The target is a SnoaL-like domain-containing protein from Myxococcia.

Target sequence: MGIEENKALVREYFRRMQAGEATVAEMMADDITWWVPQSSELGGTHRGKAAVLALMGKGVDLYQLPLEVEIEEMVAERDQVCVQLVVEAKTAAGLPYRNDYHFAFRIRDGKLAGVREYVDTKYASELLFPAH

Starting minibinder sequence: SDEDEEDALEYFKVKIEGKVFLAKFKKKNPKIYKEVKKLFKKFKKFLKKEKLSDDEREELEKIMKKLQKIMRRGEELDEEEDDED

Predicted complex (target, then binder):
Amino acid sequence: MGIEENKALVREYFRRMQAGEATVAEMMADDITWWVPQSSELGGTHRGKAAVLALMGKGVDLYQLPLEVEIEEMVAERDQVCVQLVVEAKTAAGLPYRNDYHFAFRIRDGKLAGVREYVDTKYASELLFPAH
Amino acid sequence: SDEDEEDALEYFKVKIEGKVFLAKFKKKNPKIYKEVKKLFKKFKKFLKKEKLSDDEREELEKIMKKLQKIMRRGEELDEEEDDED
Repeated sequence: MGIEENKALVREYFRRMQAGEATVAEMMADDITWWVPQSSELGGTHRGKAAVLALMGKGVDLYQLPLEVEIEEMVAERDQVCVQLVVEAKTAAGLPYRNDYHFAFRIRDGKLAGVREYVDTKYASELLFPAH
Repeated sequence: SDEDEEDALEYFKVKIEGKVFLAKFKKKNPKIYKEVKKLFKKFKKFLKKEKLSDDEREELEKIMKKLQKIMRRGEELDEEEDDED
């Protein structure tokens, strides 16, 4: 696929995530990997579609709807798309949450094959995983 | 495995659809909202467990099927109401 098709795929991914469309799972390769920074409560490399879907399900529990994604910058080269974006939502506890993310997507055969999710993990941990 | 992937997909689908349903119907149909919310809480408790026994997996599947059925009925009633308007 060309660079513009790869960018369109990534925009469609975020559209489906924002809309709460379960068909977002169809955009993933069977052997997808998803990396989250090691210090996060969800940290590490999650391998395979089953593990990545489990990760995404845990993520969905952290927020109330609506979840808003604002794409600020998108660059692409070869099979990679890198995105700077802001996520804004209320946490599950009802607190305002606004964080800056950088996603690096690797695309293969029209599907998401790898994701690296960069974010301020200290802020995310404090807001999304409060102590009891 | 193919079975693990199918389970993960179904759990993810039910979770997303449940959250969207609850947000949509909280004011539109409080009775069905309450019914789904109660089952959805049970569903999420199962997903938090590190391991499920065979009996627990069977019970989880029953809860998911019931959730999907009730949510489908709620959407059908909402569509009928919109068509009449």

All structures and effects on binding described here are computed predictions, not measurements.

In step 1, the p.Glu5Asp/p.Leu9Ala/p.Ala23Phe variant is predicted to bind the target far less tightly than the running best, here the starting design. In that design, the binder's first helix rests Glu5 on target Lys49, Leu9 on target Leu53 and Ala23 on target Leu65. The variant has no reliable modelled pose. Shortening Leu9 may remove useful hydrophobic contact, but the mutations cannot be judged separately.

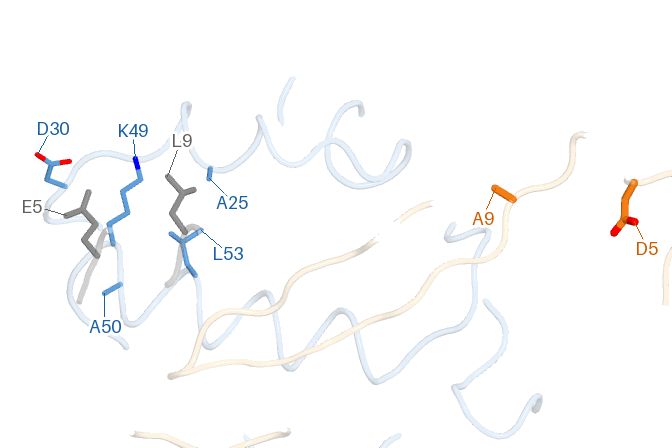
Binder p.Glu5Asp/p.Leu9Ala, laid onto the earlier pose near target Asp30, Lys49 and Leu53, with old side chains gray, new ones orange and target residues blue. Each close-up shows one of several predicted models, with close polar atoms joined by dashes; a bond that most other predictions lack is treated as absent in the text.

Step 2 evaluates p.Ala8Pro, and the result is a looser predicted binder than the running best. Binder Ala8 lies against target Ala50 and Leu53. Proline keeps only Ala50, and binder Glu5 comes away from target Lys49. Proline lacks the backbone NH that a helix uses for hydrogen bonding, so it may distort this end of the first helix.

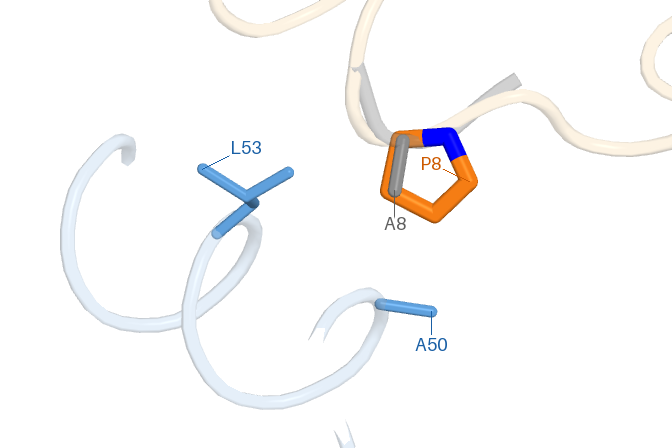
Binder p.Ala8Pro beside target Ala50 and Leu53.

The thing to know about p.Ala8Leu, step 3, is that it greatly weakens the predicted interaction. Although larger than alanine, binder Leu8 touches target Ala50 and no longer Leu53. Leucine is comfortable in helices, so the likelier problem is bulk at a spot where the two proteins approach closely.

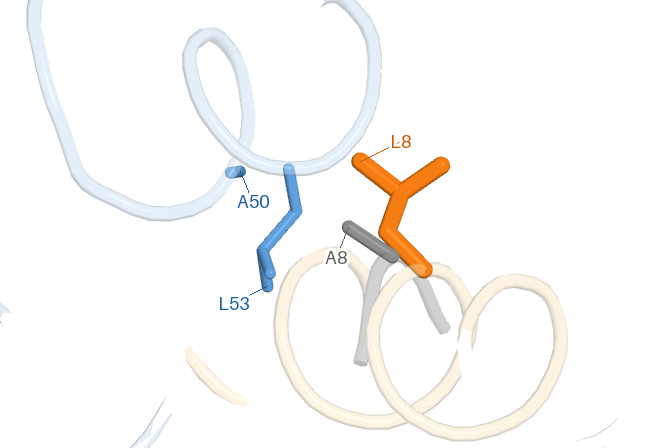
Binder p.Ala8Leu with target Ala50 and Leu53.

Against the target, the p.Glu5Gln/p.Phe12Tyr/p.Lys13Phe variant of step 4 is predicted to perform far worse than the running best. Binder Phe12 normally sits in a nonpolar patch formed by target Val24, Ala25, Leu53, Met56 and Gly57, with binder Lys13 alongside on target Ala22. A tyrosine hydroxyl could be costly to bury there, but the variant cannot be placed with confidence and the cause stays open.

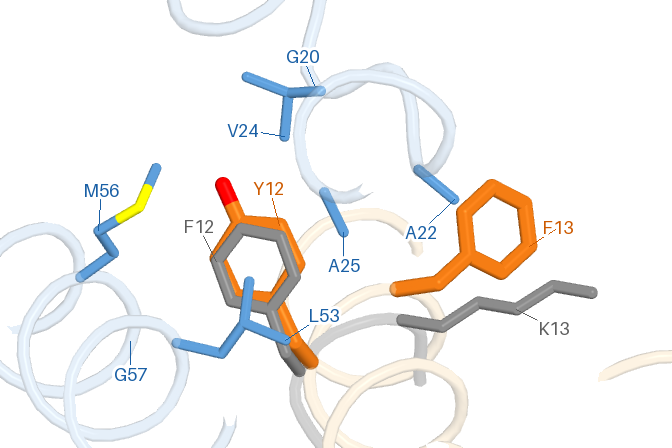
Binder p.Phe12Tyr/p.Lys13Phe among target Ala22, Val24, Leu53 and Met56.

As far as predicted binding goes, step 5, p.Asp4Phe/p.Glu5Arg/p.Lys15Glu, is detrimental. Binder Lys15 forms a salt bridge with target Asp61 and a hydrogen bond to the backbone of target Gly57. Glutamate loses both and sets a negative charge beside Asp61, a plausible source of the decline. On the binder, Phe4 finds no lasting contact, Arg5 only grazes target Asp30 and Ala50, and Lys19 loses its hydrogen bond to target Val60.

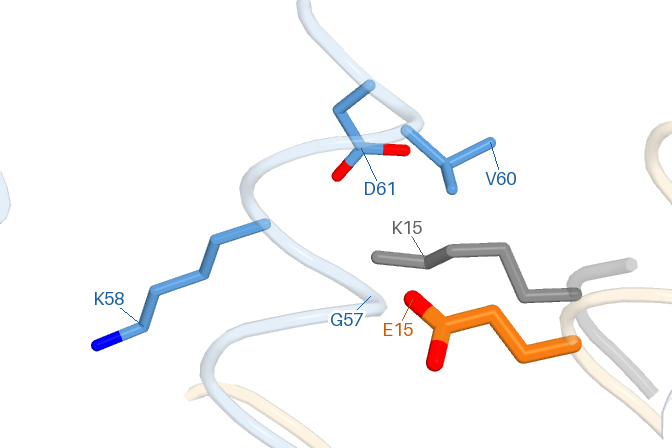
Binder p.Lys15Glu near target Gly57, Val60 and Asp61.

In step 6, the p.Lys13Phe variant is expected to bind the target far less avidly than the running best. The new ring rests on target Ala22 just as the lysine does, and binder Phe12 now touches Ala22 too. These contacts do not explain the drop. Since this mutation is so costly alone, it could account for step 4 without any help from Tyr12.

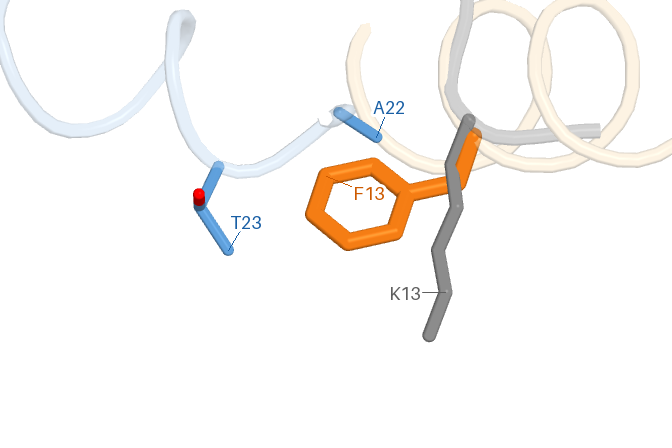
Binder p.Lys13Phe next to target Ala22 and Thr23.

The p.Glu5Tyr/p.Phe12Met/p.Lys15Val variant of step 7 is predicted to bind much less tightly than the running best. No dependable pose emerges. Methionine replaces the binder's ring in the patch around target Val24 and Leu53, while valine cannot reproduce the salt bridge from binder Lys15 to target Asp61. Either change could matter, as could the new tyrosine.

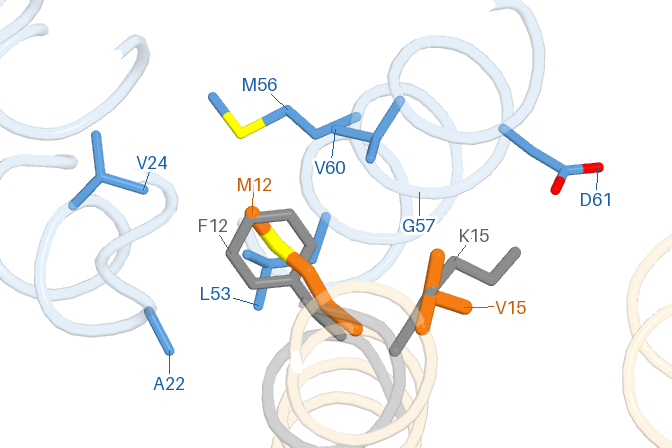
Binder p.Phe12Met/p.Lys15Val near target Val24, Leu53, Met56 and Asp61.

Step 8 evaluates p.Ala8Leu/p.Phe12Ile/p.Lys13Gly, which gives a far looser predicted binder than the running best. Its placement on the target is uncertain. Binder Leu8 is already harmful alone, so little can be learned about the other two mutations. In general, isoleucine cannot fill the flat space left by a phenyl ring, and glycine destabilizes helices.

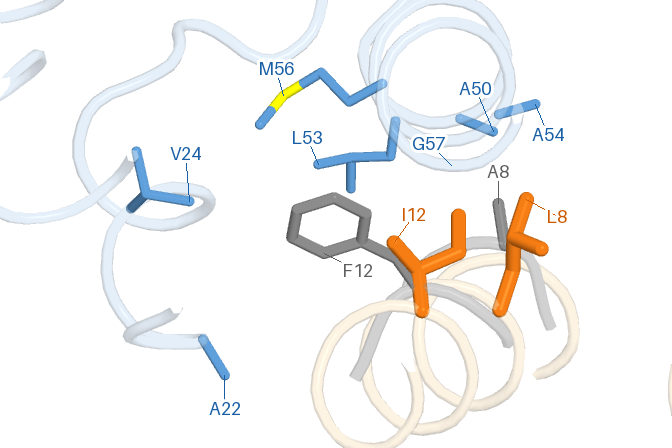
Binder p.Ala8Leu/p.Phe12Ile near target Val24, Ala50, Leu53 and Met56.

The thing to know about step 9, p.Phe12Tyr/p.Lys19Leu/p.Lys44Glu, is that it sharply weakens the modelled interaction. Binder Tyr12 touches the same target residues as phenylalanine, though it brings a hydroxyl into nonpolar surroundings. Binder Leu19 stays on target Val60 but lacks the lysine's hydrogen bonds to the backbones of target Val60 and Tyr63. Glu44, on the binder's second helix, puts like charge near target Asp61. Binder Glu5, Ala8 and Lys15 also lose some contact, and no single mutation can be blamed.

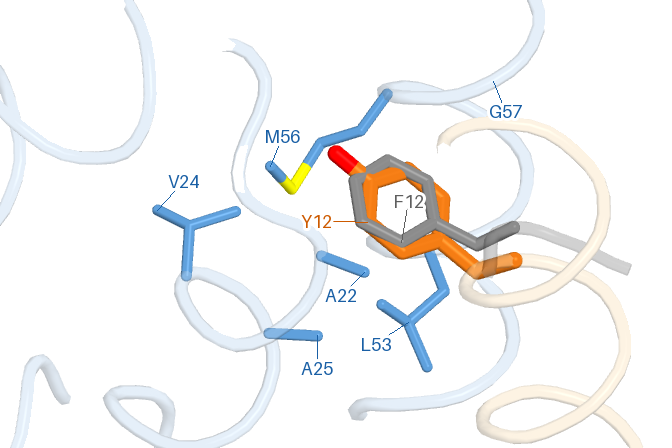
Binder p.Phe12Tyr among target Val24, Ala25, Leu53 and Met56.

Against the target, the p.Glu5Leu variant of step 10 is predicted to perform better than the running best. Binder Glu5 touches target Lys49 but also lies near the negatively charged target Asp30. Leucine keeps Lys49 and adds target Ala50, although binder Phe12 slips off target Gly57. The gain probably comes from removing the repulsion and adding nonpolar contact. This variant becomes the running best, and Leu5 is carried forward.

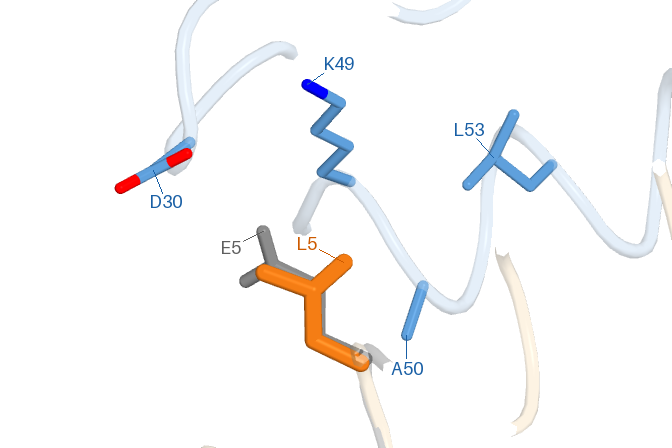
Binder p.Glu5Leu with target Asp30, Lys49 and Ala50.

As far as predicted binding goes, p.Phe12Tyr/p.Lys13Pro/p.Ala23Ile in step 11 is strongly detrimental. In the running best, binder Phe12 covers the patch around target Leu53, binder Lys13 rests on target Ala22 and binder Ala23 on target Leu65. The variant yields no trustworthy pose to compare. A proline in the middle of the contact helix is an obvious suspect, though it is not tested alone.

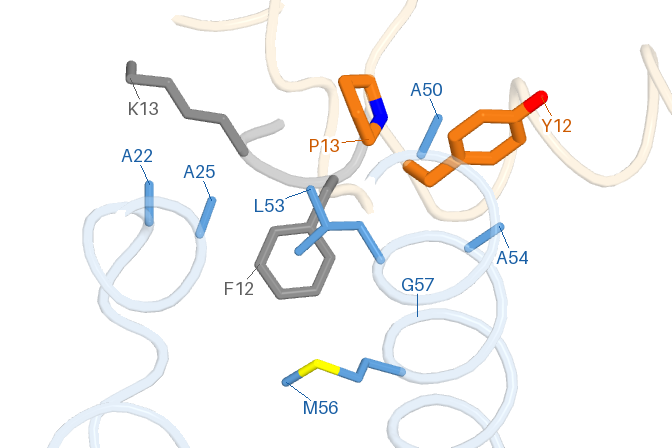
Binder p.Phe12Tyr/p.Lys13Pro near target Ala22, Ala25, Leu53 and Met56.

The p.Val20Thr variant of step 12 is expected to bind less avidly than the running best. Binder Val20 sits against Gly20 and Leu65, both in target loops. Threonine has a similar shape, with a hydroxyl in place of a methyl, and only brushes these residues and target Ala19. Binder Lys19 picks up contact with target Leu65, apparently without making up for the lost nonpolar fit.

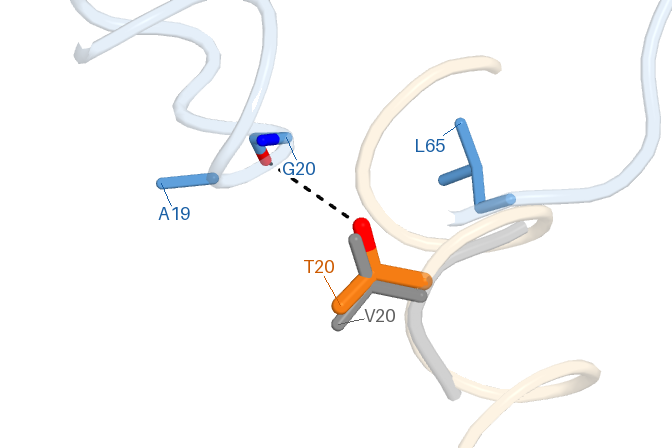
Binder p.Val20Thr near target Ala19, Gly20 and Leu65.

In step 13, the p.Lys15Tyr variant is predicted to bind less tightly than the running best. Binder Tyr15 keeps the hydrogen bond to the backbone of target Gly57, but exchanges the salt bridge with target Asp61 for a hydrogen bond. Binder Lys19 and Lys44 now pair with Asp61, while Lys19 loses its bond to target Val60 and binder Ala8 leaves target Leu53. The large ring may seat the helix less well, but the contacts give no clear answer.

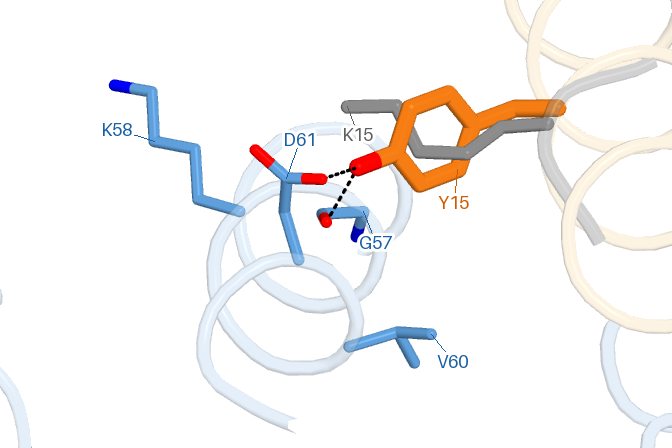
Binder p.Lys15Tyr beside target Gly57, Val60 and Asp61.

Step 14 evaluates p.Lys15His/p.Ile16Met/p.Lys19Met, which gives a tighter predicted binder than the running best. Binder His15 lies on target Gly57 and Val60 and hydrogen-bonds to target Asp61, whose salt bridge now comes from binder Lys44. Binder Met16 adds target Ala22 to the isoleucine's contacts with target Gly20 and Val60. Binder Met19 spans target Val60 and Leu65.

The old lysines' hydrogen bonds to the target backbone are gone, as is the contact between binder Ala8 and target Leu53, so none of these seems essential. Broader nonpolar coverage, with Asp61 still paired, may explain the gain, but the credit belongs to the set. All three mutations are carried forward in the new running best.

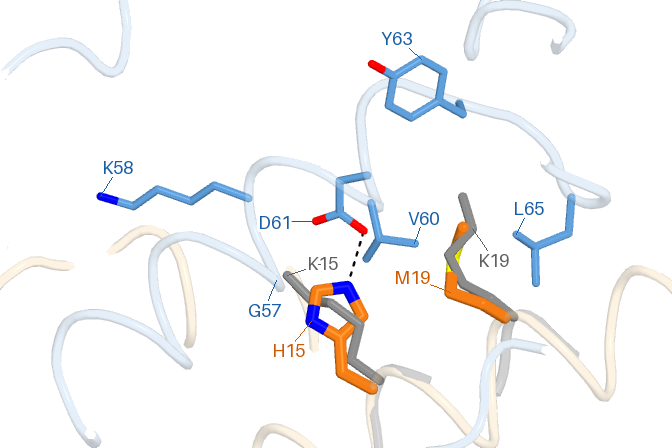
Binder p.Lys15His/p.Lys19Met near target Gly57, Val60, Asp61 and Leu65.

The thing to know about p.Glu6Lys/p.Leu9Glu/p.Val20Thr, step 15, is that it leaves the predicted interaction about the same. Binder position 6 stays off the target. Binder Glu9 keeps the leucine's contact with target Leu53 and adds a salt bridge to target Lys49. Binder Thr20 touches target Gly20, as valine does in this background. Threonine may cost less than in step 12 because binder Met19 now covers target Leu65, or the other mutations may offset it. The running best is unchanged.

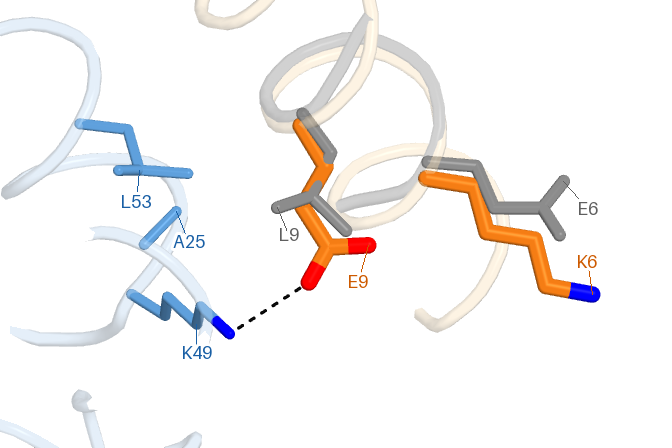
Binder p.Glu6Lys/p.Leu9Glu with target Ala25, Lys49 and Leu53.

Against the target, the p.Leu5Trp/p.Met19Arg/p.Lys44Arg variant of step 16 is expected to perform worse than the running best. Binder Trp5 keeps target Lys49 and trades Ala50 for Leu53. Binder Arg19 retains the methionine's contacts, hydrogen-bonds to the backbones of target Val60 and Tyr63, and joins binder Arg44 in pairing with target Asp61. The richer contacts do not explain the decline. Tryptophan's bulk or the cost of stripping water from arginine could be responsible.

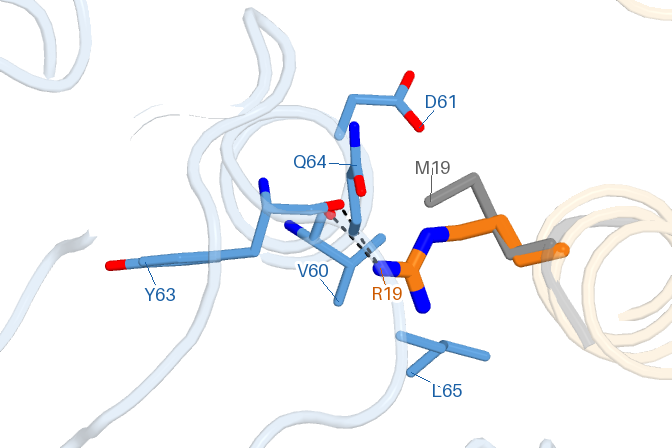
Binder p.Met19Arg near target Val60, Asp61, Tyr63 and Leu65.

As far as predicted binding goes, p.Asp55Lys in step 17 is neutral. The position lies on the binder's third helix, and neither side chain makes lasting contact with the target, which probably explains why reversing the charge matters so little. The mutation is not kept.

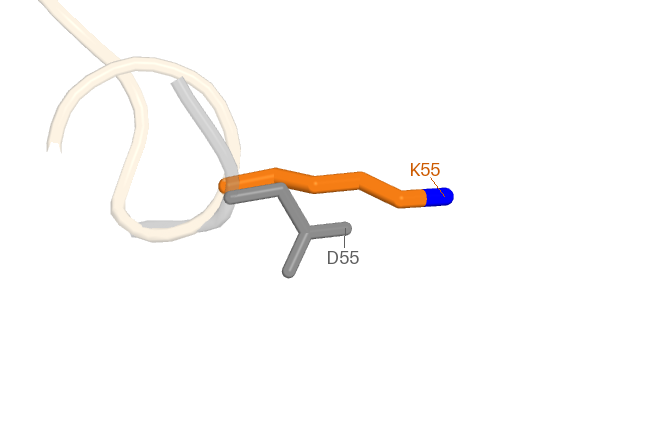
Binder p.Asp55Lys, with no target residue close enough to be drawn.

In step 18, the p.Asp2Pro/p.Leu9Glu/p.Lys42Glu variant is expected to bind about as well as the running best. Binder positions 2 and 42 are off the interface before and after. Binder Glu9 again touches target Leu53 and forms a salt bridge with target Lys49, which may just compensate for giving up leucine's hydrophobic side chain. These mutations are not kept either.

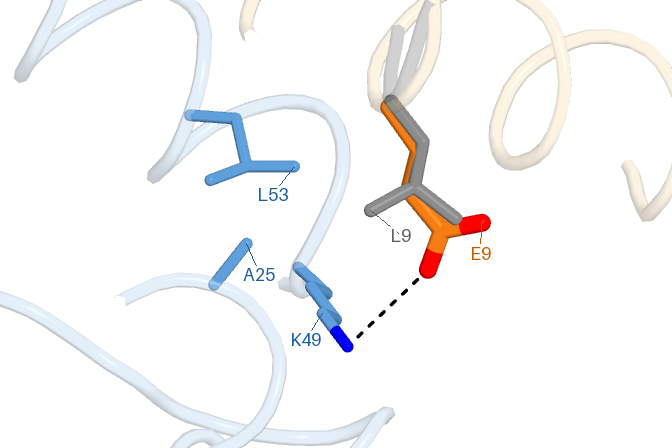
Binder p.Leu9Glu beside target Ala25, Lys49 and Leu53.

The best design overall is that of step 14, which carries p.Glu5Leu/p.Lys15His/p.Ile16Met/p.Lys19Met. It has a confidently modelled interface and is predicted to bind better than the starting design.

Final sequence: SDEDLEDALEYFKVHMEGMVFLAKFKKKNPKIYKEVKKLFKKFKKFLKKEKLSDDEREELEKIMKKLQKIMRRGEELDEEEDDED

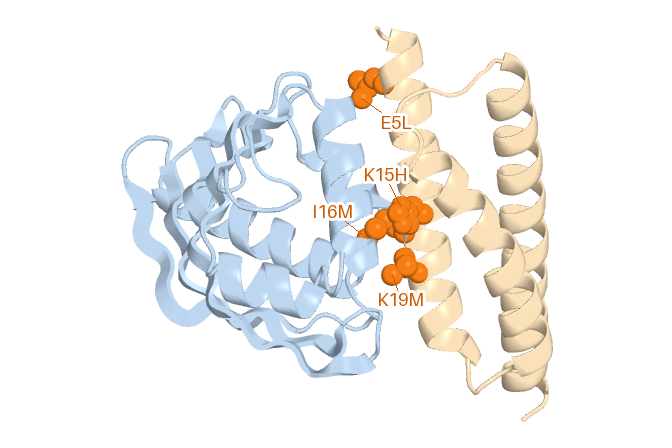
The whole final complex, with the target pale blue, the binder pale orange and the side chains that differ from the start as orange spheres.

The predictions favor a binder that lays one unbroken helix, with a mostly nonpolar face, across this target. At one end, they favor leucine at binder position 5, against target Lys49 and Ala50, and a small alanine at 8. Position 9, on target Leu53, appears to accept leucine or a glutamate that reaches target Lys49. In the middle, binder Phe12 covers target Ala22, Val24, Ala25, Leu53 and Met56. Every variant replacing it fares far worse, though always with other mutations present. Binder Lys13, on target Ala22, is best retained.

Farther along, the predictions favor binder His15, Met16 and Met19 as a group, surrounding target Val60, with Val20 on target Gly20 and Ala23 on target Leu65. Target Asp61 is suited by a hydrogen-bonding partner at binder position 15 and a positive charge at 44.

The single mutations argue against proline or leucine at binder position 8, phenylalanine at 13, tyrosine at 15 and, at least alongside Lys19, threonine at 20. Acidic side chains near target Asp30 or Asp61 also look unfavorable, as does proline within the contact stretch of the helix. Extra salt bridges do not by themselves bring better predicted binding, and the changes tried away from the interface show no benefit.